Stepwise mutation of a minibinder against the NADH dehydrogenase 30 kDa subunit

The target was the 30 kDa subunit of NADH dehydrogenase (ubiquinone) from Desulfuromonadales.

Target sequence: MAGEEKVQQQFVNRFPELSGSIRIVRSRRIFVDVPDQRFLEVLDYVRGELGFPILCLIVGLDEGENFGVIYILASGDGTLASLTRRIPRDEPVICSIYDRMPNSEIYERELVDMFGIHVTGLPDGSRYPLPDDWPEGQFPLRKDWTPDMLDQVEVAVNG

Starting minibinder, 64 residues: DYAEEVMDEAQYLMAYFQKEGEFPKEAEKLLDKMYELAEKLEPITKAILTKLIIKVMAIYYLVN

Modelled complex:
Amino acid sequence: MAGEEKVQQQFVNRFPELSGSIRIVRSRRIFVDVPDQRFLEVLDYVRGELGFPILCLIVGLDEGENFGVIYILASGDGTLASLTRRIPRDEPVICSIYDRMPNSEIYERELVDMFGIHVTGLPDGSRYPLPDDWPEGQFPLRKDWTPDMLDQVEVAVNG
Amino acid sequence: DYAEEVMDEAQYLMAYFQKEGEFPKEAEKLLDKMYELAEKLEPITKAILTKLIIKVMAIYYLVN
């Protein structure tokens, strides 16, 4: 049995109700669509028991009615586990994973700045990556943002 | 507009990756196109969208 097939079997044994949510799409590429309310439990199992302790990056996506948040984890042998949680665009709230994987902080700040996702439990700190004078309520990786919205704010600030 | 094209291409590549576990054969050309489009934008918008392109590229290098 290939290593990723063992990982899938262990996952299904632990989370039988999520058996339809894990896919091996190609060699060493595992994808899990995680219900948001189960995310931290699944993350702990994948990073610990399944052996994916390396957080490579976190990516936010505007999917229209939802934001998708993709956590790409790696094992020591180069297998990737991509965990996706989806949250409603109109209630965009997630719990931070900072206390589990502290290198998440910078990626989670990007979710806040670029998408306006509220990340609960993130330590106090400077905003990133947008400048301090970036207009509130403008989230430049949302599909409904356009660059000309900056022109309107610039006029208001100066007026 | 160019900013919308960059974002649409990033979304396409990410959706493809989530479905197929790899990027399409034309991914390098699409990434090059995204950079070329970003070069035509205002400096602030270019900086923002370049960060998006770099994130997509990071995934490309992880899987290739």

All structures and binding outcomes described here were computed predictions, and none was measured experimentally.

In step 1, predicted binding with F17→M + E20→V + K55→R worsened sharply, so the starting sequence remained the working design. On binder helix 1, F17 had rested against target F31 and I72, whereas methionine only grazed F31. Position 20 stayed peripheral. On helix 3, arginine at 55 kept the salt bridge to target E110 but lost the lysine's hydrogen bond to the backbone of target I58. The whole binder also shifted, and no single mutation could be blamed.

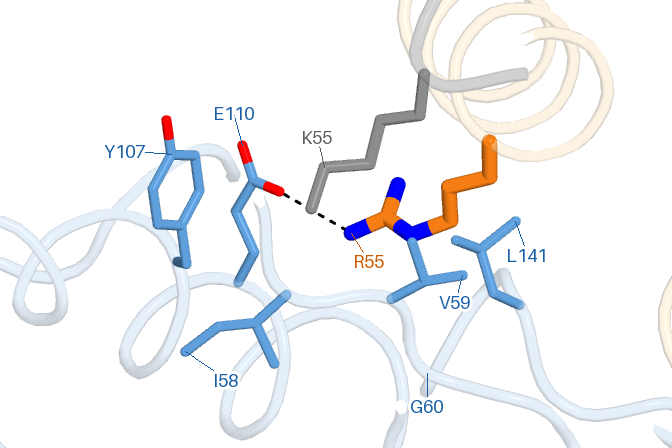
K55→R with target I58, V59, Y107, E110 and L141, showing the old side chain in gray, the new one in orange and target residues in blue. Each close-up shows one of several predicted models, with close polar atoms joined by dashes; a bond that most other predictions lack is treated as absent in the text.

In step 2, the Q11→S + F17→L + Q18→R + E22→K variant was predicted to perform far worse than the working design and was discarded. It could not be placed reliably on the target. The mutations removed the aromatic ring at 17 and put positive charges in helix 1 and the following loop, where the original residues had met target R23 and R26. Poorer packing and repulsion were both plausible causes.

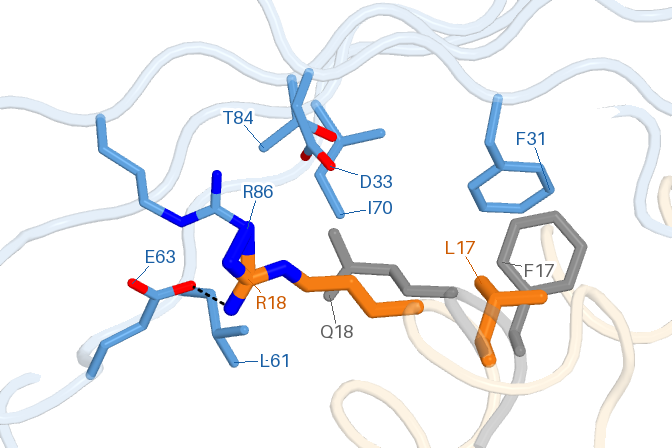
Q18→R and F17→L with target F31, D33, L61, E63, I70 and R86.

When E20→M was introduced in step 3, modelled binding held steady, and the mutation was not retained. The helix 1 glutamate had only brushed target V25 and R26, and methionine made similarly slight contact with V25. This position probably lay too far out for a hydrophobic side chain to bury much surface.

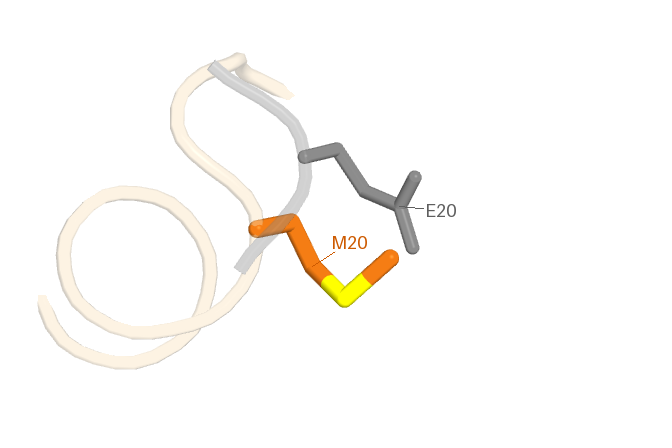
E20→M, with no target residue near enough to be drawn.

In step 4, M7→R + Q18→E + K51→L was computed to be favorable for binding, and all three entered the working design. On helix 1, M7 had contacted target L141. Arginine lay along target L141, R142 and K143 and formed hydrogen bonds to the backbone of R142, K143 and W145, a good use of its guanidinium group against a loop's exposed carbonyls. Glutamate at 18 kept the contact with target I70 and added salt bridges to R23 and R86, although it sat near the acidic D33. On helix 3, leucine at 51 met target P129 as lysine had. The new polar contacts offered a likely explanation, but the step did not separate the contributions.

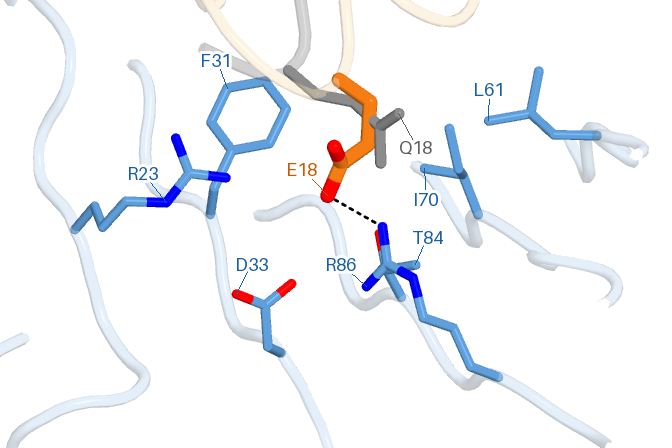
Q18→E with target R23, D33, I70 and R86.

In step 5, Q11→H + E18→T + E20→I + L62→T was expected to weaken binding greatly and was rejected. Threonine at 18 gave up the salt bridges to target R23 and R86. Near the end of helix 3, L62 had nestled against target C56 and L80, while the smaller, more polar threonine only skimmed R29 and L80. Histidine at 11 touched target L61, D62 and K143, and position 20 remained marginal, suggesting that the cost lay mainly at 18 or 62.

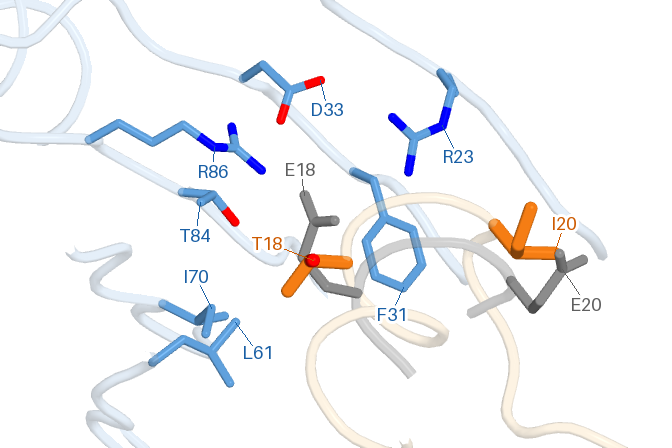
E18→T and E20→I with target R23, D33, L61, I70 and R86.

With R7→F + F17→M + E18→D + K19→E in step 6, predicted binding got much worse, and the set was dropped. No dependable binding arrangement emerged. These helix 1 mutations together removed the arginine that bonded to the target loop, took away the ring facing target F31 and I72, and shortened the acid that had reached R23 and R86. Any of these might have mattered.

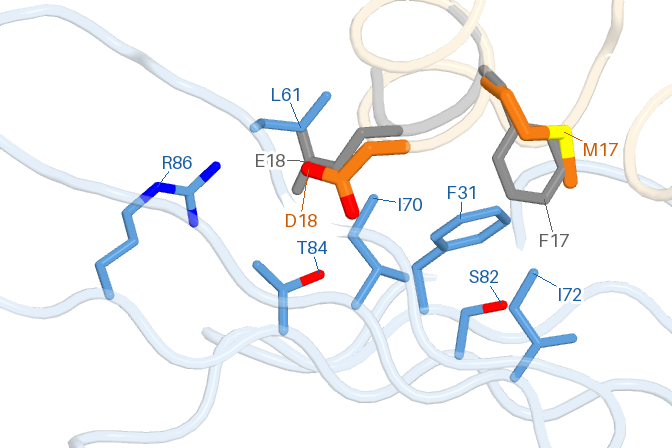
E18→D and F17→M, overlaid on the earlier design's pose, with target F31, I70, I72 and R86.

In step 7, modelled binding with D1→I + E4→K + K19→Q + L62→I worsened markedly, leaving the working design unchanged. At the binder's N-terminal end, positions 1 and 4 lost their contacts with target P147 and T146. Isoleucine at 62 retained target L80 but not C56, perhaps because its branching suited that patch less well. Position 19 kept its backbone hydrogen bond to target R23, although the neighboring binder E18 lost its salt bridge to that residue. Several small losses may have added up.

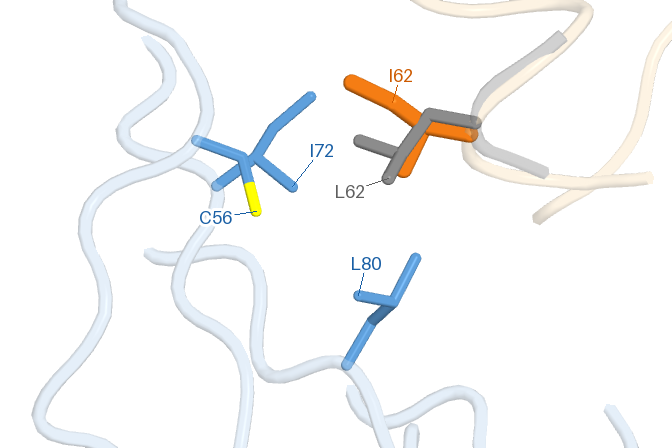
L62→I with target C56, I72 and L80.

In step 8, the K55→R variant was predicted to perform worse than the working design and was not kept. The helix 3 lysine had paired with target E110, lain against V59 and donated a hydrogen bond to the I58 backbone. Arginine preserved only the salt bridge. Because this mutation came alone, it indicated that positive charge was not sufficient here, and that lysine's compact ammonium group probably fitted better than a broad guanidinium.

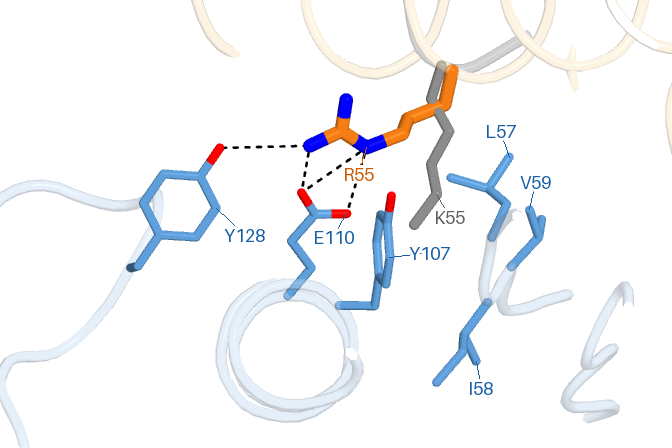
K55→R with target L57, I58, V59, Y107 and E110.

When D1→N was introduced in step 9, computed binding improved, and the mutation was carried forward. The N-terminal aspartate had leaned on target P147, which asparagine touched only lightly, and binder I59 lost contact with target I72. Removing a negative charge may have helped, but the contacts did not explain the gain.

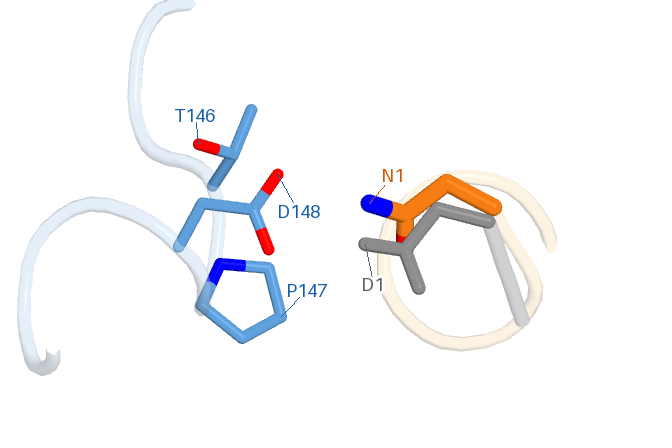
D1→N with target T146, P147 and D148.

In step 10, F17→K + L62→F + V63→Q was predicted to be strongly unfavorable for binding and was set aside. The variant's position on the target was too uncertain for new contacts to be assigned. Lysine put a charge where F17 had faced the hydrophobic target F31 and I72. At the end of helix 3, phenylalanine added bulk where leucine had fitted against target C56 and L80, and glutamine replaced a nonpolar valine. Disruption of hydrophobic packing was a reasonable inference.

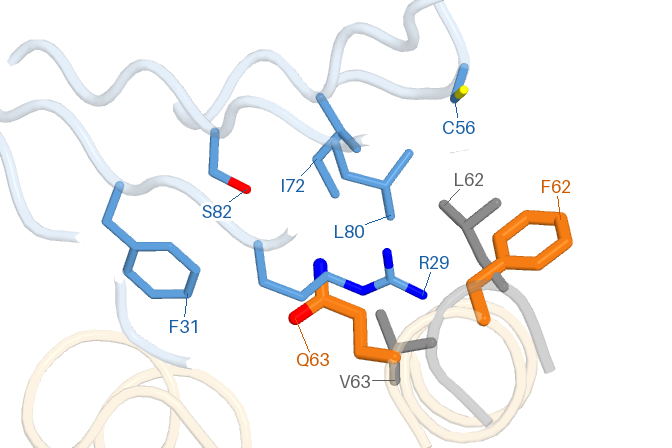
V63→Q and L62→F with target R29, F31, C56, I72 and L80.

In step 11, Q11→H + E20→W + T45→E was expected to weaken binding severely and was not adopted. Glutamine at 11 had bonded to the backbone of both target D62 and L141, whereas histidine kept only the D62 bond while adding some packing. Tryptophan at 20 scarcely reached target V25, and nearby binder E22 lost its salt bridge to target R26. On helix 3, position 45 still met target P147, but now set a charge against that nonpolar ring. Which change mattered most was unresolved.

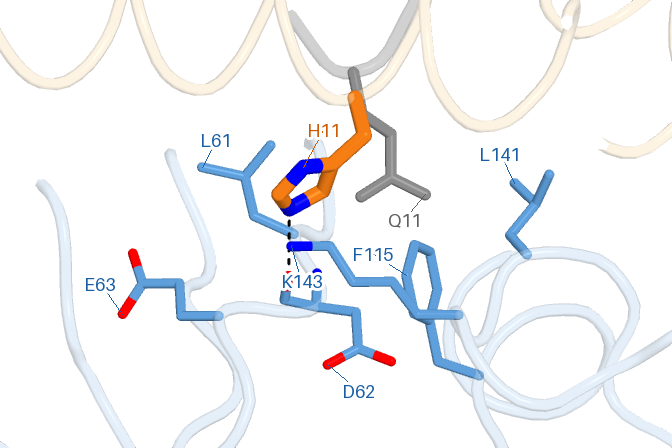
Q11→H with target L61, D62, L141 and K143.

With E18→H + I48→T + K55→R in step 12, modelled binding got far worse, and the working design stood. On helix 3, I48 had occupied a hydrophobic cluster of target M114, L130, W134 and P140, and threonine lost L130 and W134. Histidine at 18 traded salt bridges for hydrogen bonds to target D33 and R86. Arginine at 55, already unfavorable alone, again lacked the bond to target I58. The larger decline here suggested an added cost at 48, 18 or both.

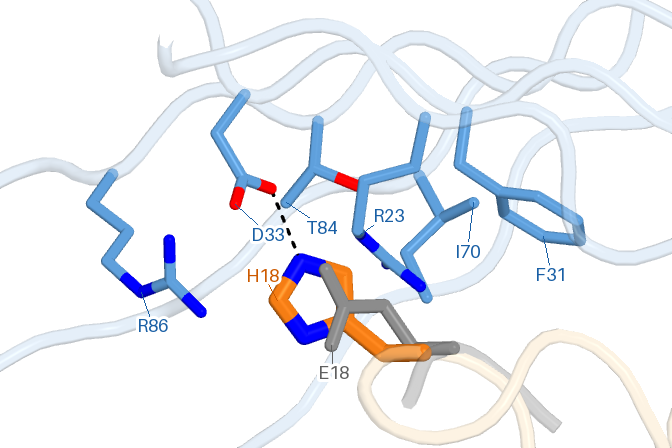
E18→H with target R23, D33, I70, T84 and R86.

In step 13, predicted binding with Q11→Y + K19→E + A47→Y + L49→F improved, and all four joined the working design. Tyrosine at 11 preserved the hydrogen bonds to the backbone of target D62 and L141 while laying its ring against L61, D62 and K143. On helix 3, A47 had made no stable contact, but tyrosine reached target P129 and bonded to its backbone. Phenylalanine at 49 turned a glancing contact with target L141 into packing against L141 and W145. Position 19 lost its backbone bond to target R23. The aromatic residues probably helped by covering more of the target's loops, although none was tested alone.

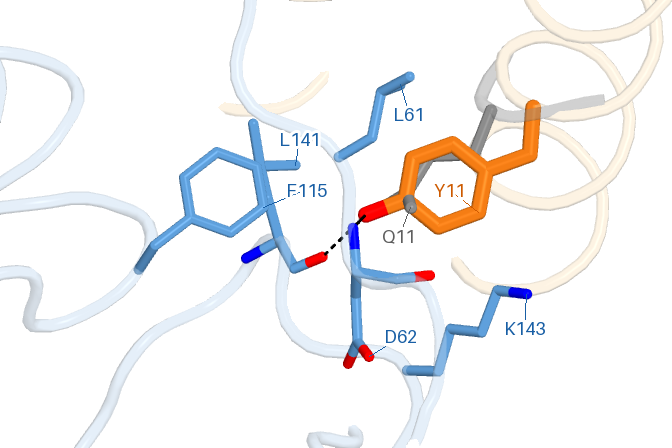
Q11→Y with target L61, D62, F115, L141 and K143.

In step 14, the R7→M variant was computed to perform on par with the working design, and arginine was retained. Restoring methionine removed the hydrogen bonds to the backbone of target P140, R142, K143 and W145, leaving only packing against L141. That extensive network thus appeared dispensable in this background, which cautioned against crediting arginine alone for the gain in step 4.

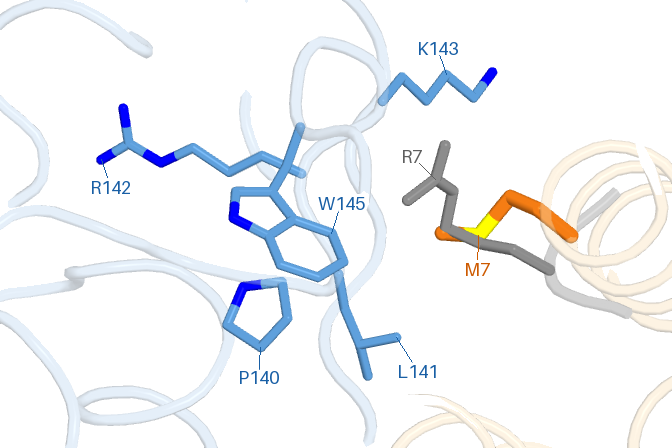
R7→M with target P140, L141, R142, K143 and W145.

When L52→I was introduced in step 15, predicted binding held steady, and leucine stayed. At this helix 3 position, isoleucine kept the contact with target L141 and also reached M114. Meanwhile, binder I48 lost target M114 and binder F49 lost target L141, so the hydrophobic packing seemed to be redistributed with little net change.

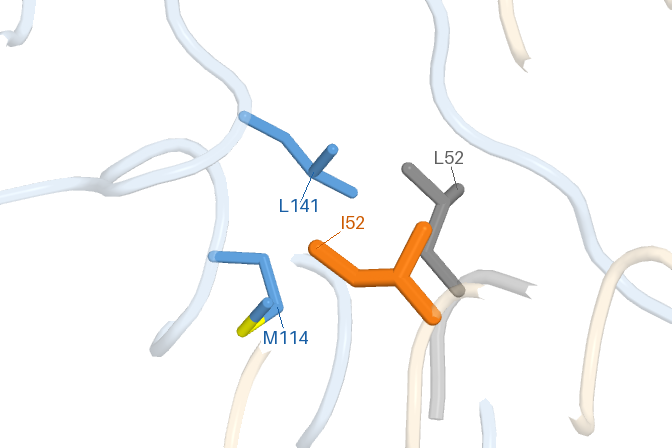
L52→I with target M114 and L141.

In step 16, Y11→E + E22→K + Y47→E + L62→Y was modelled as unfavorable for binding and was rejected. Glutamate at 11 gained a salt bridge to target K143 but surrendered the tyrosine's packing and hydrogen bonds, and glutamate at 47 let go of target P129. Lysine at 22 placed a like charge beside target R26, while tyrosine at 62 kept target C56 but lost L80. The new ion pair apparently could not offset these losses.

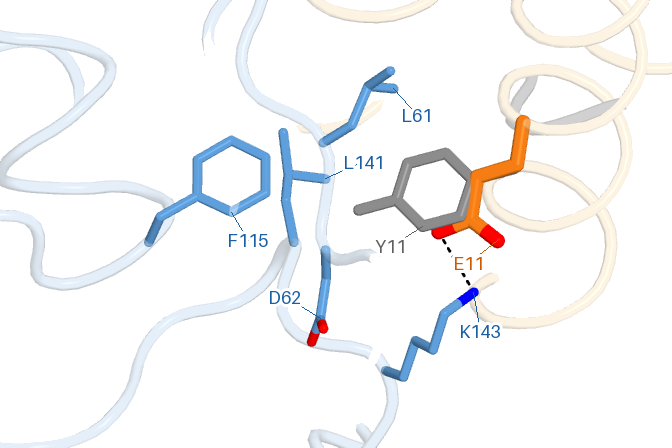
Y11→E with target L61, D62, L141 and K143.

In step 17, E18→K + E22→R + T45→V was expected to leave binding as it was and was not carried forward. Lysine at 18 exchanged a salt bridge with target R86 for one with E63, keeping the I70 contact and the backbone bond to R23. With both charges nearby, this site seemed able to accept either sign. Arginine at 22 still lay against target R26 despite their like charges, and valine at 45 preserved the contact with target P147. Neither original salt bridge appeared essential, though opposing effects could have cancelled.

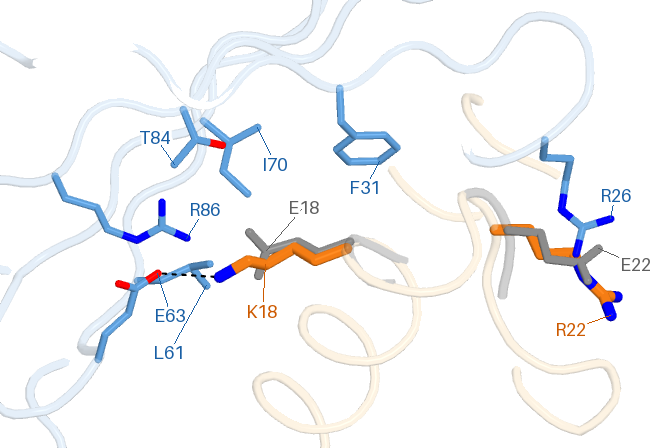
E18→K and E22→R with target R26, E63, I70 and R86.

With F17→L + E20→R + E22→Q + I59→G in step 18, computed binding got much worse, and the variant was discarded. Leucine at 17 hardly reached target F31 and lost I72. On helix 3, I59 had covered target L57 and I72, but glycine left only a trace of contact with L57 and may also have destabilized the helix. Glutamine at 22 lost the salt bridge to target R26, and position 20 stayed peripheral. Uncovering the hydrophobic strand surface was the most plausible cause.

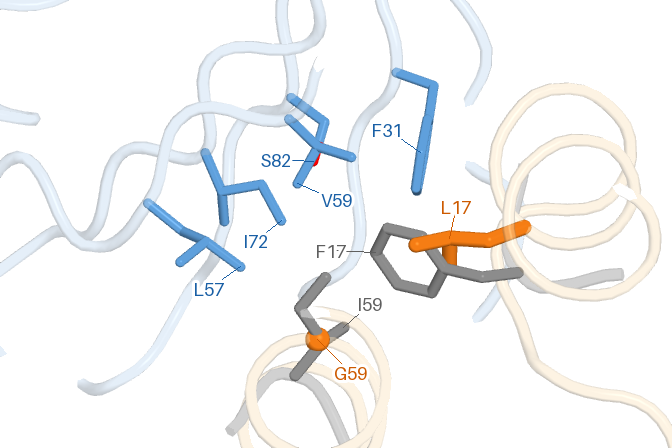
I59→G and F17→L with target F31, L57, V59 and I72.

The best design overall was the one reached in step 13. It carried D1→N + M7→R + Q11→Y + Q18→E + K19→E + A47→Y + L49→F + K51→L and was predicted to bind far better than the start, with a confidently modelled interface.

Final sequence: NYAEEVRDEAYYLMAYFEEEGEFPKEAEKLLDKMYELAEKLEPITKYIFTLLIIKVMAIYYLVN

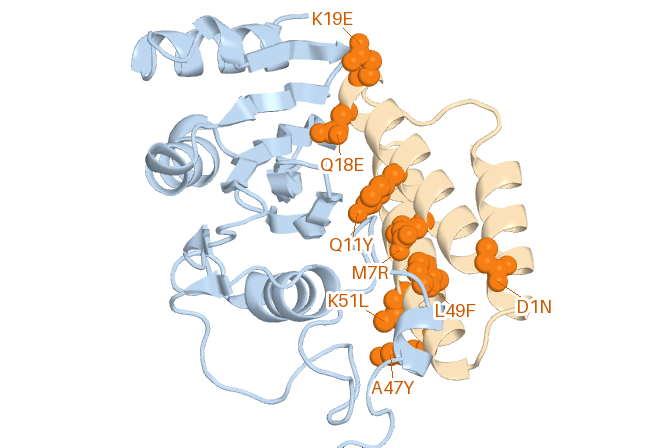
The whole final complex, with the target in pale blue, the binder in pale orange and side chains that differ from the start as orange spheres.

Taken together, the predictions favored a binder that covered two hydrophobic regions with helices 1 and 3. On the target's strands, F31, C56, L57, I72 and L80 were best served by binder F17, I59 and L62. Every variant that changed one of these three fared worse, although always alongside other mutations. Around target M114 and the loops from P129 to P147, the predictions favored isoleucine at binder position 48 and either leucine or isoleucine at 52. They also favored the set that brought aromatic residues to 11, 47 and 49, with the tyrosines both packing and bonding to the target backbone.

Among the binder's polar positions, single mutations supported lysine over arginine at 55, facing target E110 and the I58 backbone, and asparagine over aspartate at 1. Position 7 accepted arginine or methionine, positions 18 and 22 tolerated long side chains of either charge when changed together, and position 20 offered no evident gain. The predictions disfavored combinations that removed the ring at 17, put small or polar residues at 48, 59 or 62, or replaced the tyrosines at 11 and 47 with acids.